Engineer: What is the target, and where is its site?

Analyst: It is hypoxic response protein 1 from Alphaproteobacteria, possibly a single domain of it. The site is mostly helical, with a short loop, and mixes hydrophobic and charged side chains. Structures and effects here all come from computation, and none is confirmed by experiment.

Engineer: The target sequence is MTVAAILSGKGHDTITARSEALLSEICETLAKYKIGAVVVCNGDKEIEGIISERDIVRTIGTKGPSSLNVPVTAVMTKEVVTCTEDNSVNEVMARMTQGRFRHMPVVKDGKLTGVISIGDVVKYKIAQVELEAEQMRSYITMA

The starting minibinder is SPAFFNDFLMNMAFPLALEAMKEHGMYRYLRDDEEEEEDDDDEEAEDEAIELFFDFNRKYMEQFGLL

In silico complex, binder last:
């Protein structure tokens, strides 16, 4: 049970932004693609930061709506916790729980290849639990 | 230890959070819907359910001194 399994079902295409983007443009991207976070990359898919809906809401709540006119780099998280396709789903969930973050970029050779959200992890784990319960029910009814 | 944290999260906090979600009538929004989504209201409820579930997991981890 690895990150690779989630990405294979979700896809490797990743919505990103450049560091010059304004928060207003980030909001448009979040809404357009119905995603909770946007990874900020340079032209070589090297991660510079990540910004979430929660980050933007907090910024507007503390600094007001004029904050939509600032570059994403003024607000984004620059110390990004990442994973690889070989990491287990359980490790990812534990890191998100311990660190209170909800999105983790997936990297390969230092370059962004996907993003895993807490929603992806939870839905995957629920599907596993339901499969195990169905397998147990099938075993009992066959006896 | 990191191994104990992961084991407790997966074997204790996660099942407790699932039961709490069932008691709140929110479990159905956690399931992976293999059909296409047809309803924007369901998408909002799914997001809220994921956040609530994550908060339950953290709450249990805090209760046992692991956060």
């Amino acid at each position: 049970m690895t990150v690779a399994a989630i990405l294979s079902g979700k896809g490797h295409d990743t919505i990103t932004a450049r560091s010059e983007a304004l928060l207003s443009e980030i909001c448009e991207t979040l809404a357009k693609y119905k995603i909770g976070a946007v990874v900020v990359c340079n032209g070589d898919k090297e991660i510079e930061g990540i910004i979430s809906e929660r980050d933007i809401v907090r910024t507007i709540g503390t600094k007001g709506p004029s904050s939509l006119n600032v570059p994403v780099t003024a607000v984004m998280t620059k110390e990004v916790v990442t994973c690889t396709e070989d990491n287990s789903v359980n490790e990812v969930m534990a890191r998100m729980t311990q660190g209170r973050f909800r999105h983790m970029p997936v990297v390969k050779d230092g370059k962004l290849t996907g993003v895993i959200s807490i929603g992806d992890v939870v839905k995957y784990k629920i599907a596993q639990v339901e499969l195990e319960a169905e397998q147990m029910r099938s075993y009992i009814t066959m006896a | 230890s990191p191994a104990f944290f992961n084991d407790f999260l997966m074997n204790m906090a996660f099942p407790l959070a699932l039961e709490a979600m069932k008691e709140h009538g929110m479990y159905r929004y956690l399931r992976d819907d293999e059909e296409e989504e047809e309803d924007d209201d369901d998408e909002e409820a799914e997001d809220e359910a994921i956040e609530l579930f994550f908060d339950f997991n953290r709450k249990y981890m805090e209760q046992f001194g692991l956060l």

How do they meet?

Analyst: The binder's first helix lies against target M93, A94, T97 and I126, and its second against I126 and E130. The third covers target I118 and V122 and forms salt bridges with R54 and R102. Each round is compared with the parent, the best design so far.

Engineer: What does L9T/L30I/D55Y do to the binder?

Analyst: Predicted binding is reduced. In the parent, L9 rests on target M93, A94 and T97, L30 touches target I126, and D55 pairs with target R102. The variant has no reliable placement, so lost hydrophobic contact and lost charge are both possible causes.

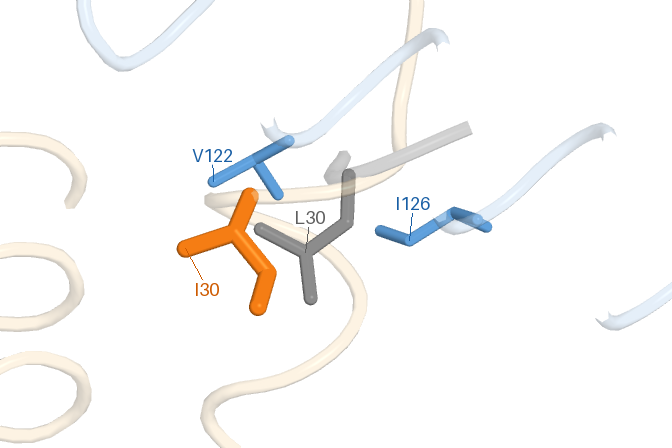
L30I near target V122 and I126, with the old side chain gray, the new one orange and target residues blue. The close-ups each come from a single predicted structure, whose polar contacts are dashed; the discussion ignores those that don't recur across predictions.

Engineer: And L18I/F54L/M61S?

Analyst: It ranks far lower. Binder L18 meets target I126, F54 sits among target M96, T97, R102 and I118, and M61 grazes target T97. Smaller or differently branched side chains may fill these spaces poorly, but the new arrangement is too uncertain to say.

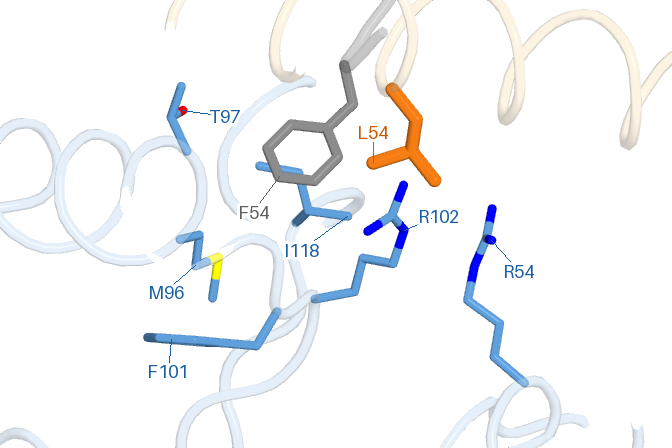
F54L laid onto the parent's pose, near target M96, T97, R102 and I118.

Engineer: What about F14M alone?

Analyst: Predicted binding is sharply reduced. The ring of F14, in the first helix, lies against target M93, K125 and I126. The methionine variant cannot be placed with confidence, suggesting that this patch prefers a broad, rigid ring to a flexible chain.

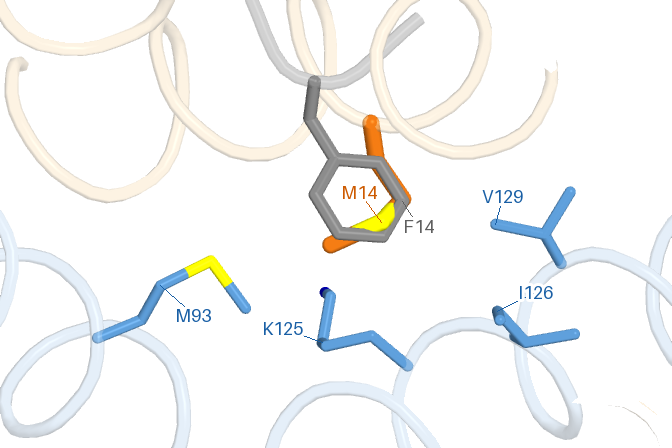
F14M near target M93, K125, I126 and V129.

Engineer: How does E51K/R58E fare?

Analyst: It is computed to be unfavorable, and its position is uncertain. Binder E51 pairs with target R54 and R102, which would probably repel a lysine. Binder R58 hydrogen-bonds to the backbone of target T97 but sits near the similarly charged R100. The effects of the two reversals cannot be separated.

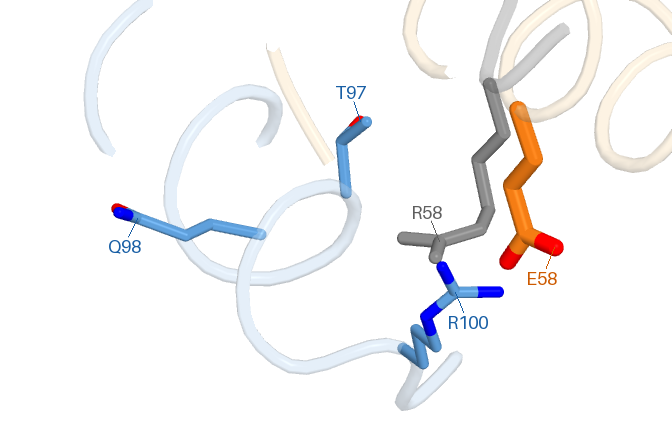
R58E near target T97, Q98 and R100.

Engineer: What happens with L30F/I50M?

Analyst: The design ranks lower. Binder L30 touches target I126, while I50, in the third helix, fits against target I118, G119 and V122. Both replacements stay hydrophobic, so shape may be the problem, though no dependable arrangement emerges to show it.

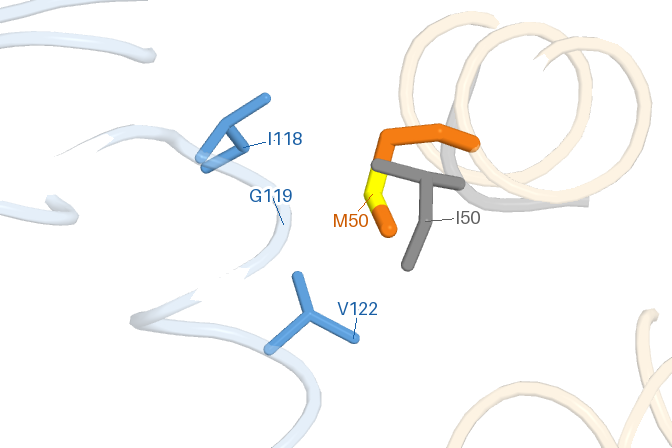
I50M laid onto the parent's pose, near target I118, G119 and V122.

Engineer: And F53A?

Analyst: It is computed to be strongly unfavorable. Binder F53 leans on target V122, and the alanine variant has no trustworthy placement. Removing the ring probably leaves a gap at the interface, and may also loosen the binder's own core. The starting design remains the parent.

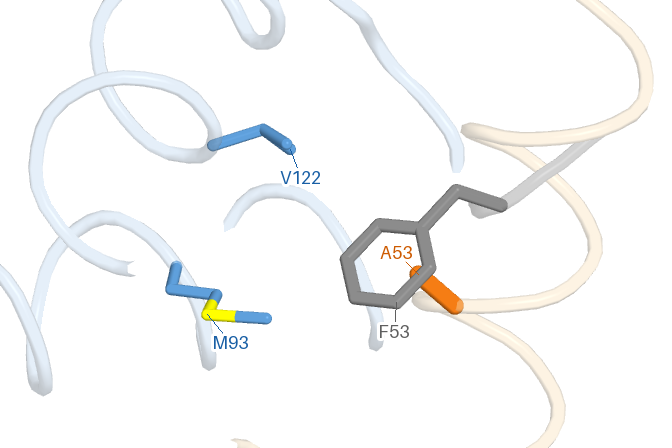
F53A near target M93 and V122.

Engineer: What does F54M/R58G give?

Analyst: Predicted binding is improved, and this becomes the parent. M54 trades the ring's contacts for contact with target R100, including a backbone hydrogen bond. G58 only brushes target T97, losing arginine's hydrogen bond but also removing a positive charge beside R100, which may help.

The first helix adjusts too: binder D7 and N11 gain hydrogen bonds to target N90, and M10 reaches target A94. Meanwhile binder F5 leaves target A94 and Q98, and L9 leaves M93. Neither change can take sole credit.

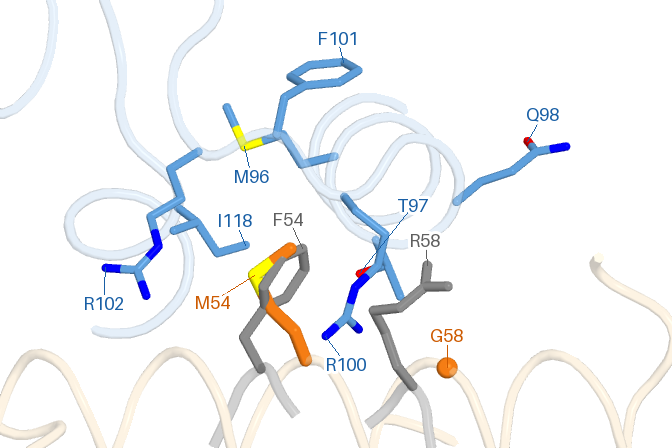
F54M/R58G near target T97, R100, R102 and I118.

Engineer: How about P15R/E51D/E62K?

Analyst: It ranks higher, so all three are carried forward. Binder P15 has no lasting target contact, whereas R15 lies along target V129 and forms a salt bridge with E132. Replacing proline may also steady the first helix. The shorter D51 keeps salt bridges to target R54 and R102 but drops the one to R100. Binder position 62 stays off the target. The new charge pair is a plausible contributor, though it is not isolated.

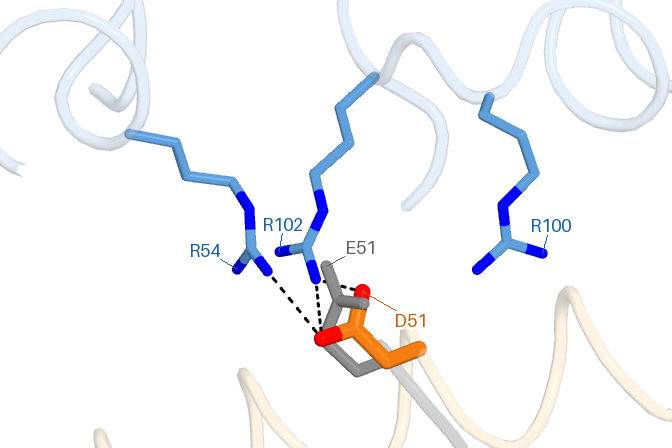
E51D near target R54, R100 and R102.

Engineer: What follows from D7Y/L30F/R31M?

Analyst: Predicted binding is reduced. Y7 hydrogen-bonds to target Q128 and E132 instead of N90, and binder R15 loses its bridge to E132. F30 keeps target V122 but loses I126. M31 still touches target I126 but, being neutral, cannot pair with E130. Binder F14 gains target V122, which apparently does not make up for these losses.

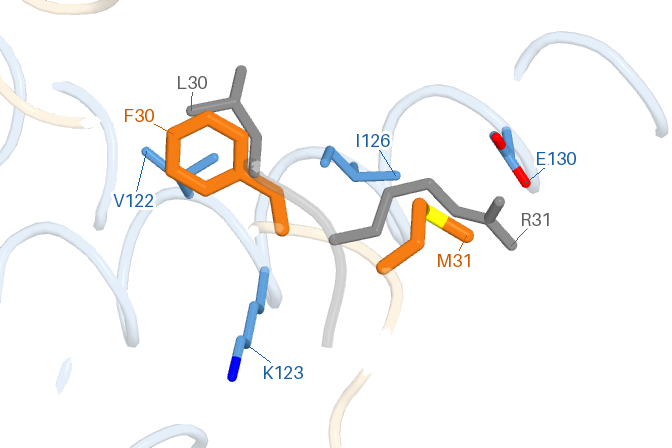
L30F/R31M near target V122, I126 and E130.

Engineer: And D40E?

Analyst: Predicted binding is essentially unchanged, and the parent stays. In this background, neither acid at binder position 40 holds a contact with the target, so the extra length probably has nothing to act on.

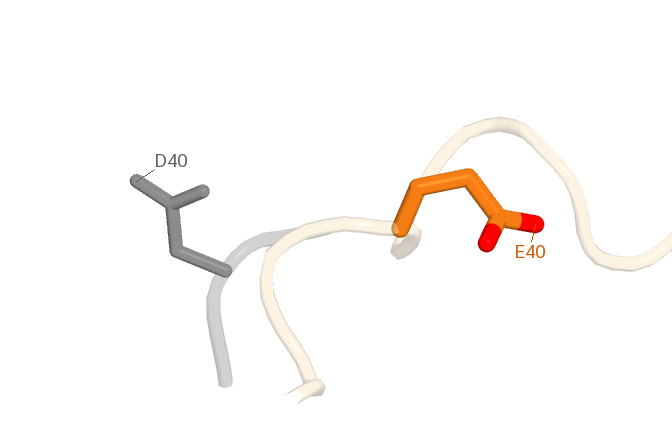
D40E with the old binder laid onto the new pose, and no target residue close enough to draw.

Engineer: What is the result of N11G/D51I?

Analyst: The variant ranks far lower. Binder N11 hydrogen-bonds to target N90 and K125; glycine does neither and may weaken the helix. I51 touches target R102 but gives up the salt bridges to it and R54. Binder D47 also loses a backbone hydrogen bond to R102, and I50 loses contact with that arginine. Polar anchors vanish on two helices, and either could matter.

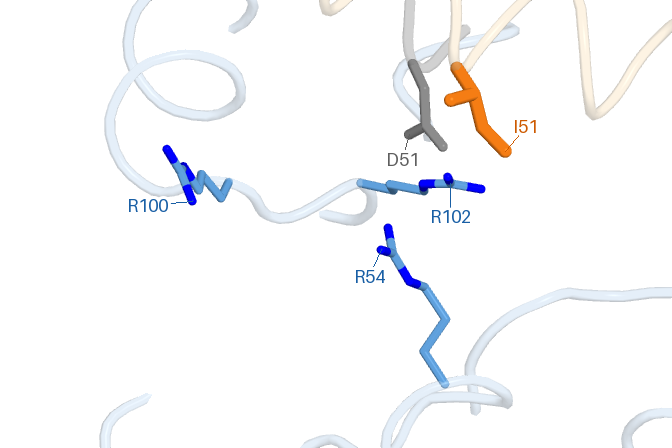
D51I near target R54, R100 and R102.

Engineer: How does N11Q/R31K compare?

Analyst: It ranks about level, so the parent is kept. Q11 retains the hydrogen bond to target K125, though not to N90. K31, in the loop after the second helix, preserves both the salt bridge to target E130 and contact with I126. Keeping the same kind of chemistry seems sufficient here.

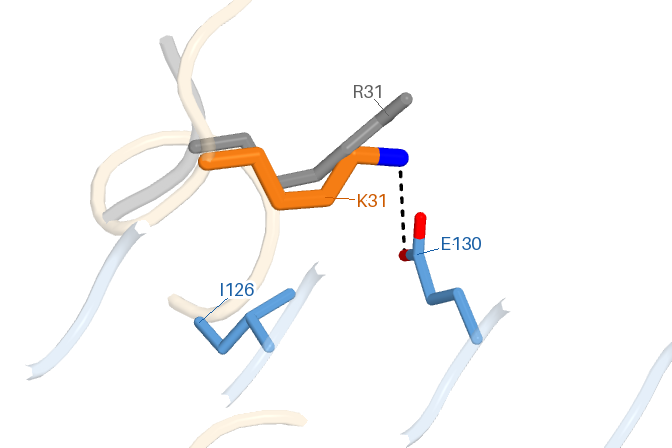
R31K near target I126 and E130.

Engineer: What about F14L?

Analyst: This change is computed to be unfavorable. Binder F14 now spans target M93, K125, I126 and V129, while leucine reaches only M93 and K125. Together with the methionine result, this suggests the position needs the ring's breadth as well as its hydrophobicity.

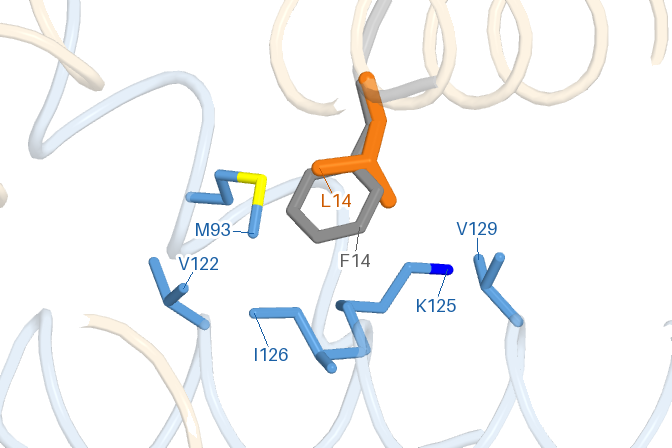
F14L near target M93, K125, I126 and V129.

Engineer: And D32E?

Analyst: Predicted binding stays about the same, as does the parent. Either acid in this binder loop only skims target K123, and the longer one gains no salt bridge.

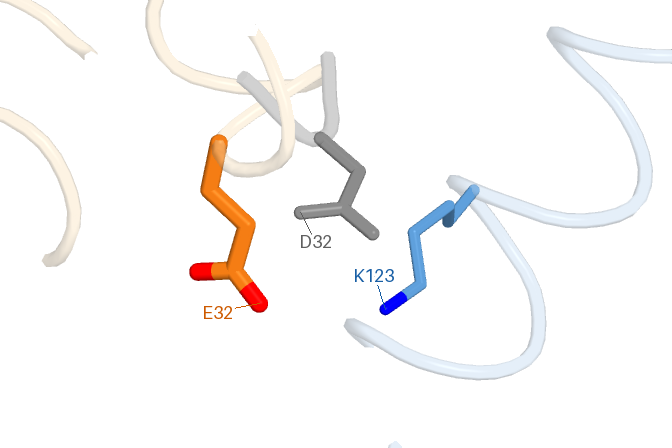
D32E near target K123.

Engineer: What does N11A/L30F/D32L do?

Analyst: Predicted binding is greatly reduced. A11 loses the hydrogen bonds to target N90 and K125, F30 keeps target V122 and I126, and L32 loses a faint contact with target K123. Binder N57 gains packing against target T97. Alanine suits helices, so its result alongside glycine's points toward the missing hydrogen bonds, but neither appears alone.

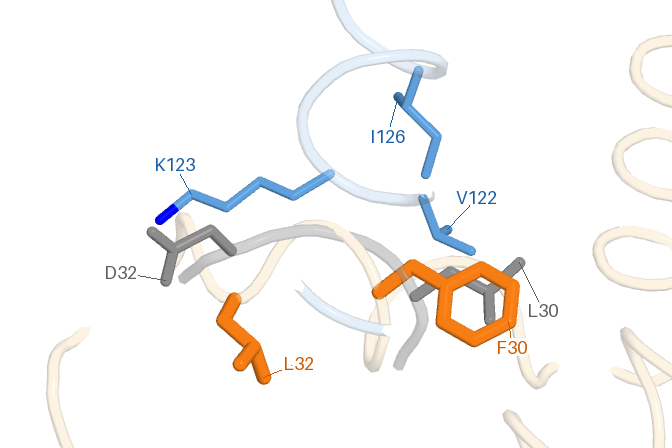
L30F/D32L near target V122, K123 and I126.

Engineer: How does N57F fare?

Analyst: Predicted binding is improved, making this the new parent. N57, in the third helix, hydrogen-bonds to target T97. Phenylalanine instead lies against both T97 and M93, and binder M54 also comes to touch T97. Covering this largely nonpolar surface seems worth more than the hydrogen bond.

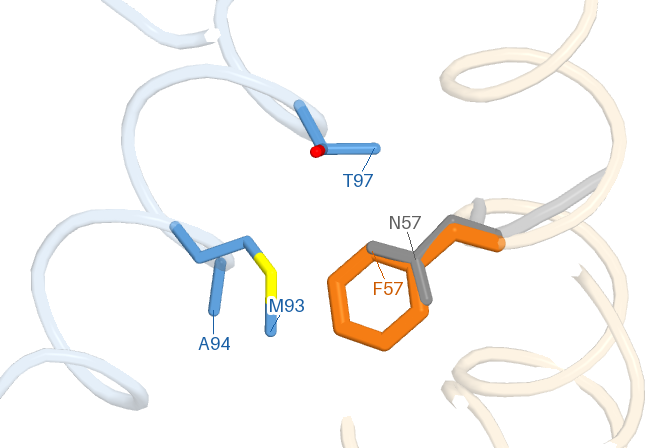
N57F near target M93, A94 and T97.

Engineer: And P2S/L67Q?

Analyst: The ranking is about unchanged, and neither is adopted. Binder position 2 has no persistent target contact with either residue. At the other end, L67 rests on target Q98 and glutamine scarcely reaches it, suggesting this contact contributes little.

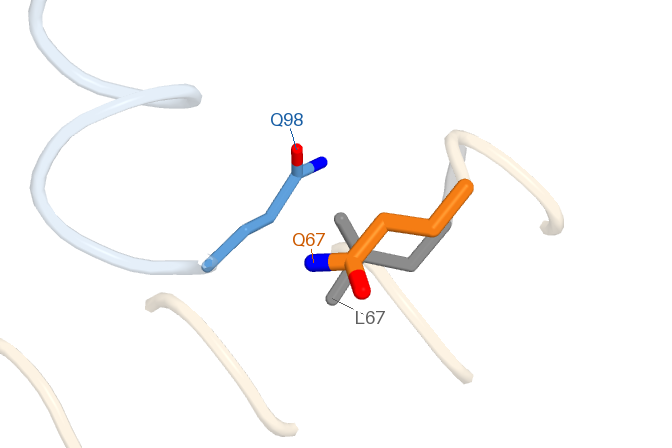
L67Q near target Q98.

Engineer: What about L30V/D51E/D55K?

Analyst: It ranks lower. The smaller V30 keeps target I126 but loses V122. E51 pairs with target R102 but no longer R54. K55 gives up aspartate's salt bridge to target R100, bringing positive charge to an already basic area. Any of these could contribute.

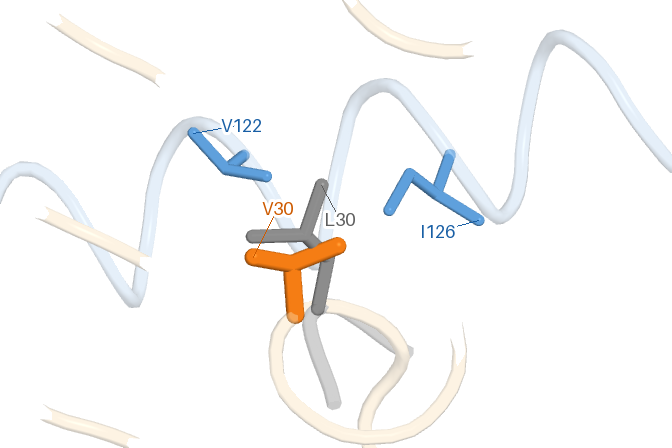
L30V near target V122 and I126.

Engineer: Which design is best overall?

Analyst: The one carrying P15R/E51D/F54M/N57F/R58G/E62K. It ranks far higher than the start, and its interface is predicted with confidence.

Its sequence is SPAFFNDFLMNMAFRLALEAMKEHGMYRYLRDDEEEEEDDDDEEAEDEAIDLFMDFFGKYMKQFGLL

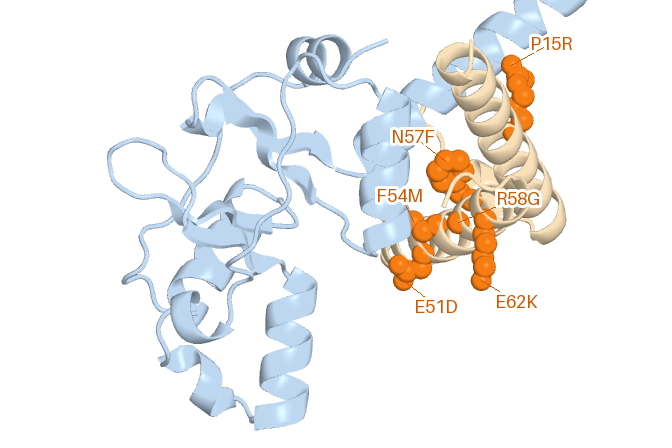
The final complex, with the target pale blue, the binder pale orange and side chains that differ from the start as orange spheres.

Engineer: What does this target want from a binder?

Analyst: The predictions favor aromatic rings at binder positions 14, 53 and 57, covering target M93, T97, V122, I126 and V129. Single changes support each of these.

Around that center, they favor matched charges: acids at binder 47, 51 and 55 facing target R54, R100 and R102, arginine at 15 facing E132, and arginine or lysine at 31 facing E130. An amide at binder 11 reaches target K125. Leucine at 30 and the M54/G58 pair are also favored. These preferences rest on contacts and combined changes, so they are less certain.

The predictions argue against replacing the rings at 14 and 53 with smaller side chains, stripping the amide at 11, or putting lysine opposite the target's arginines. They are largely indifferent to the changes tried at the binder's tips and to swapping acids at 32 and 40.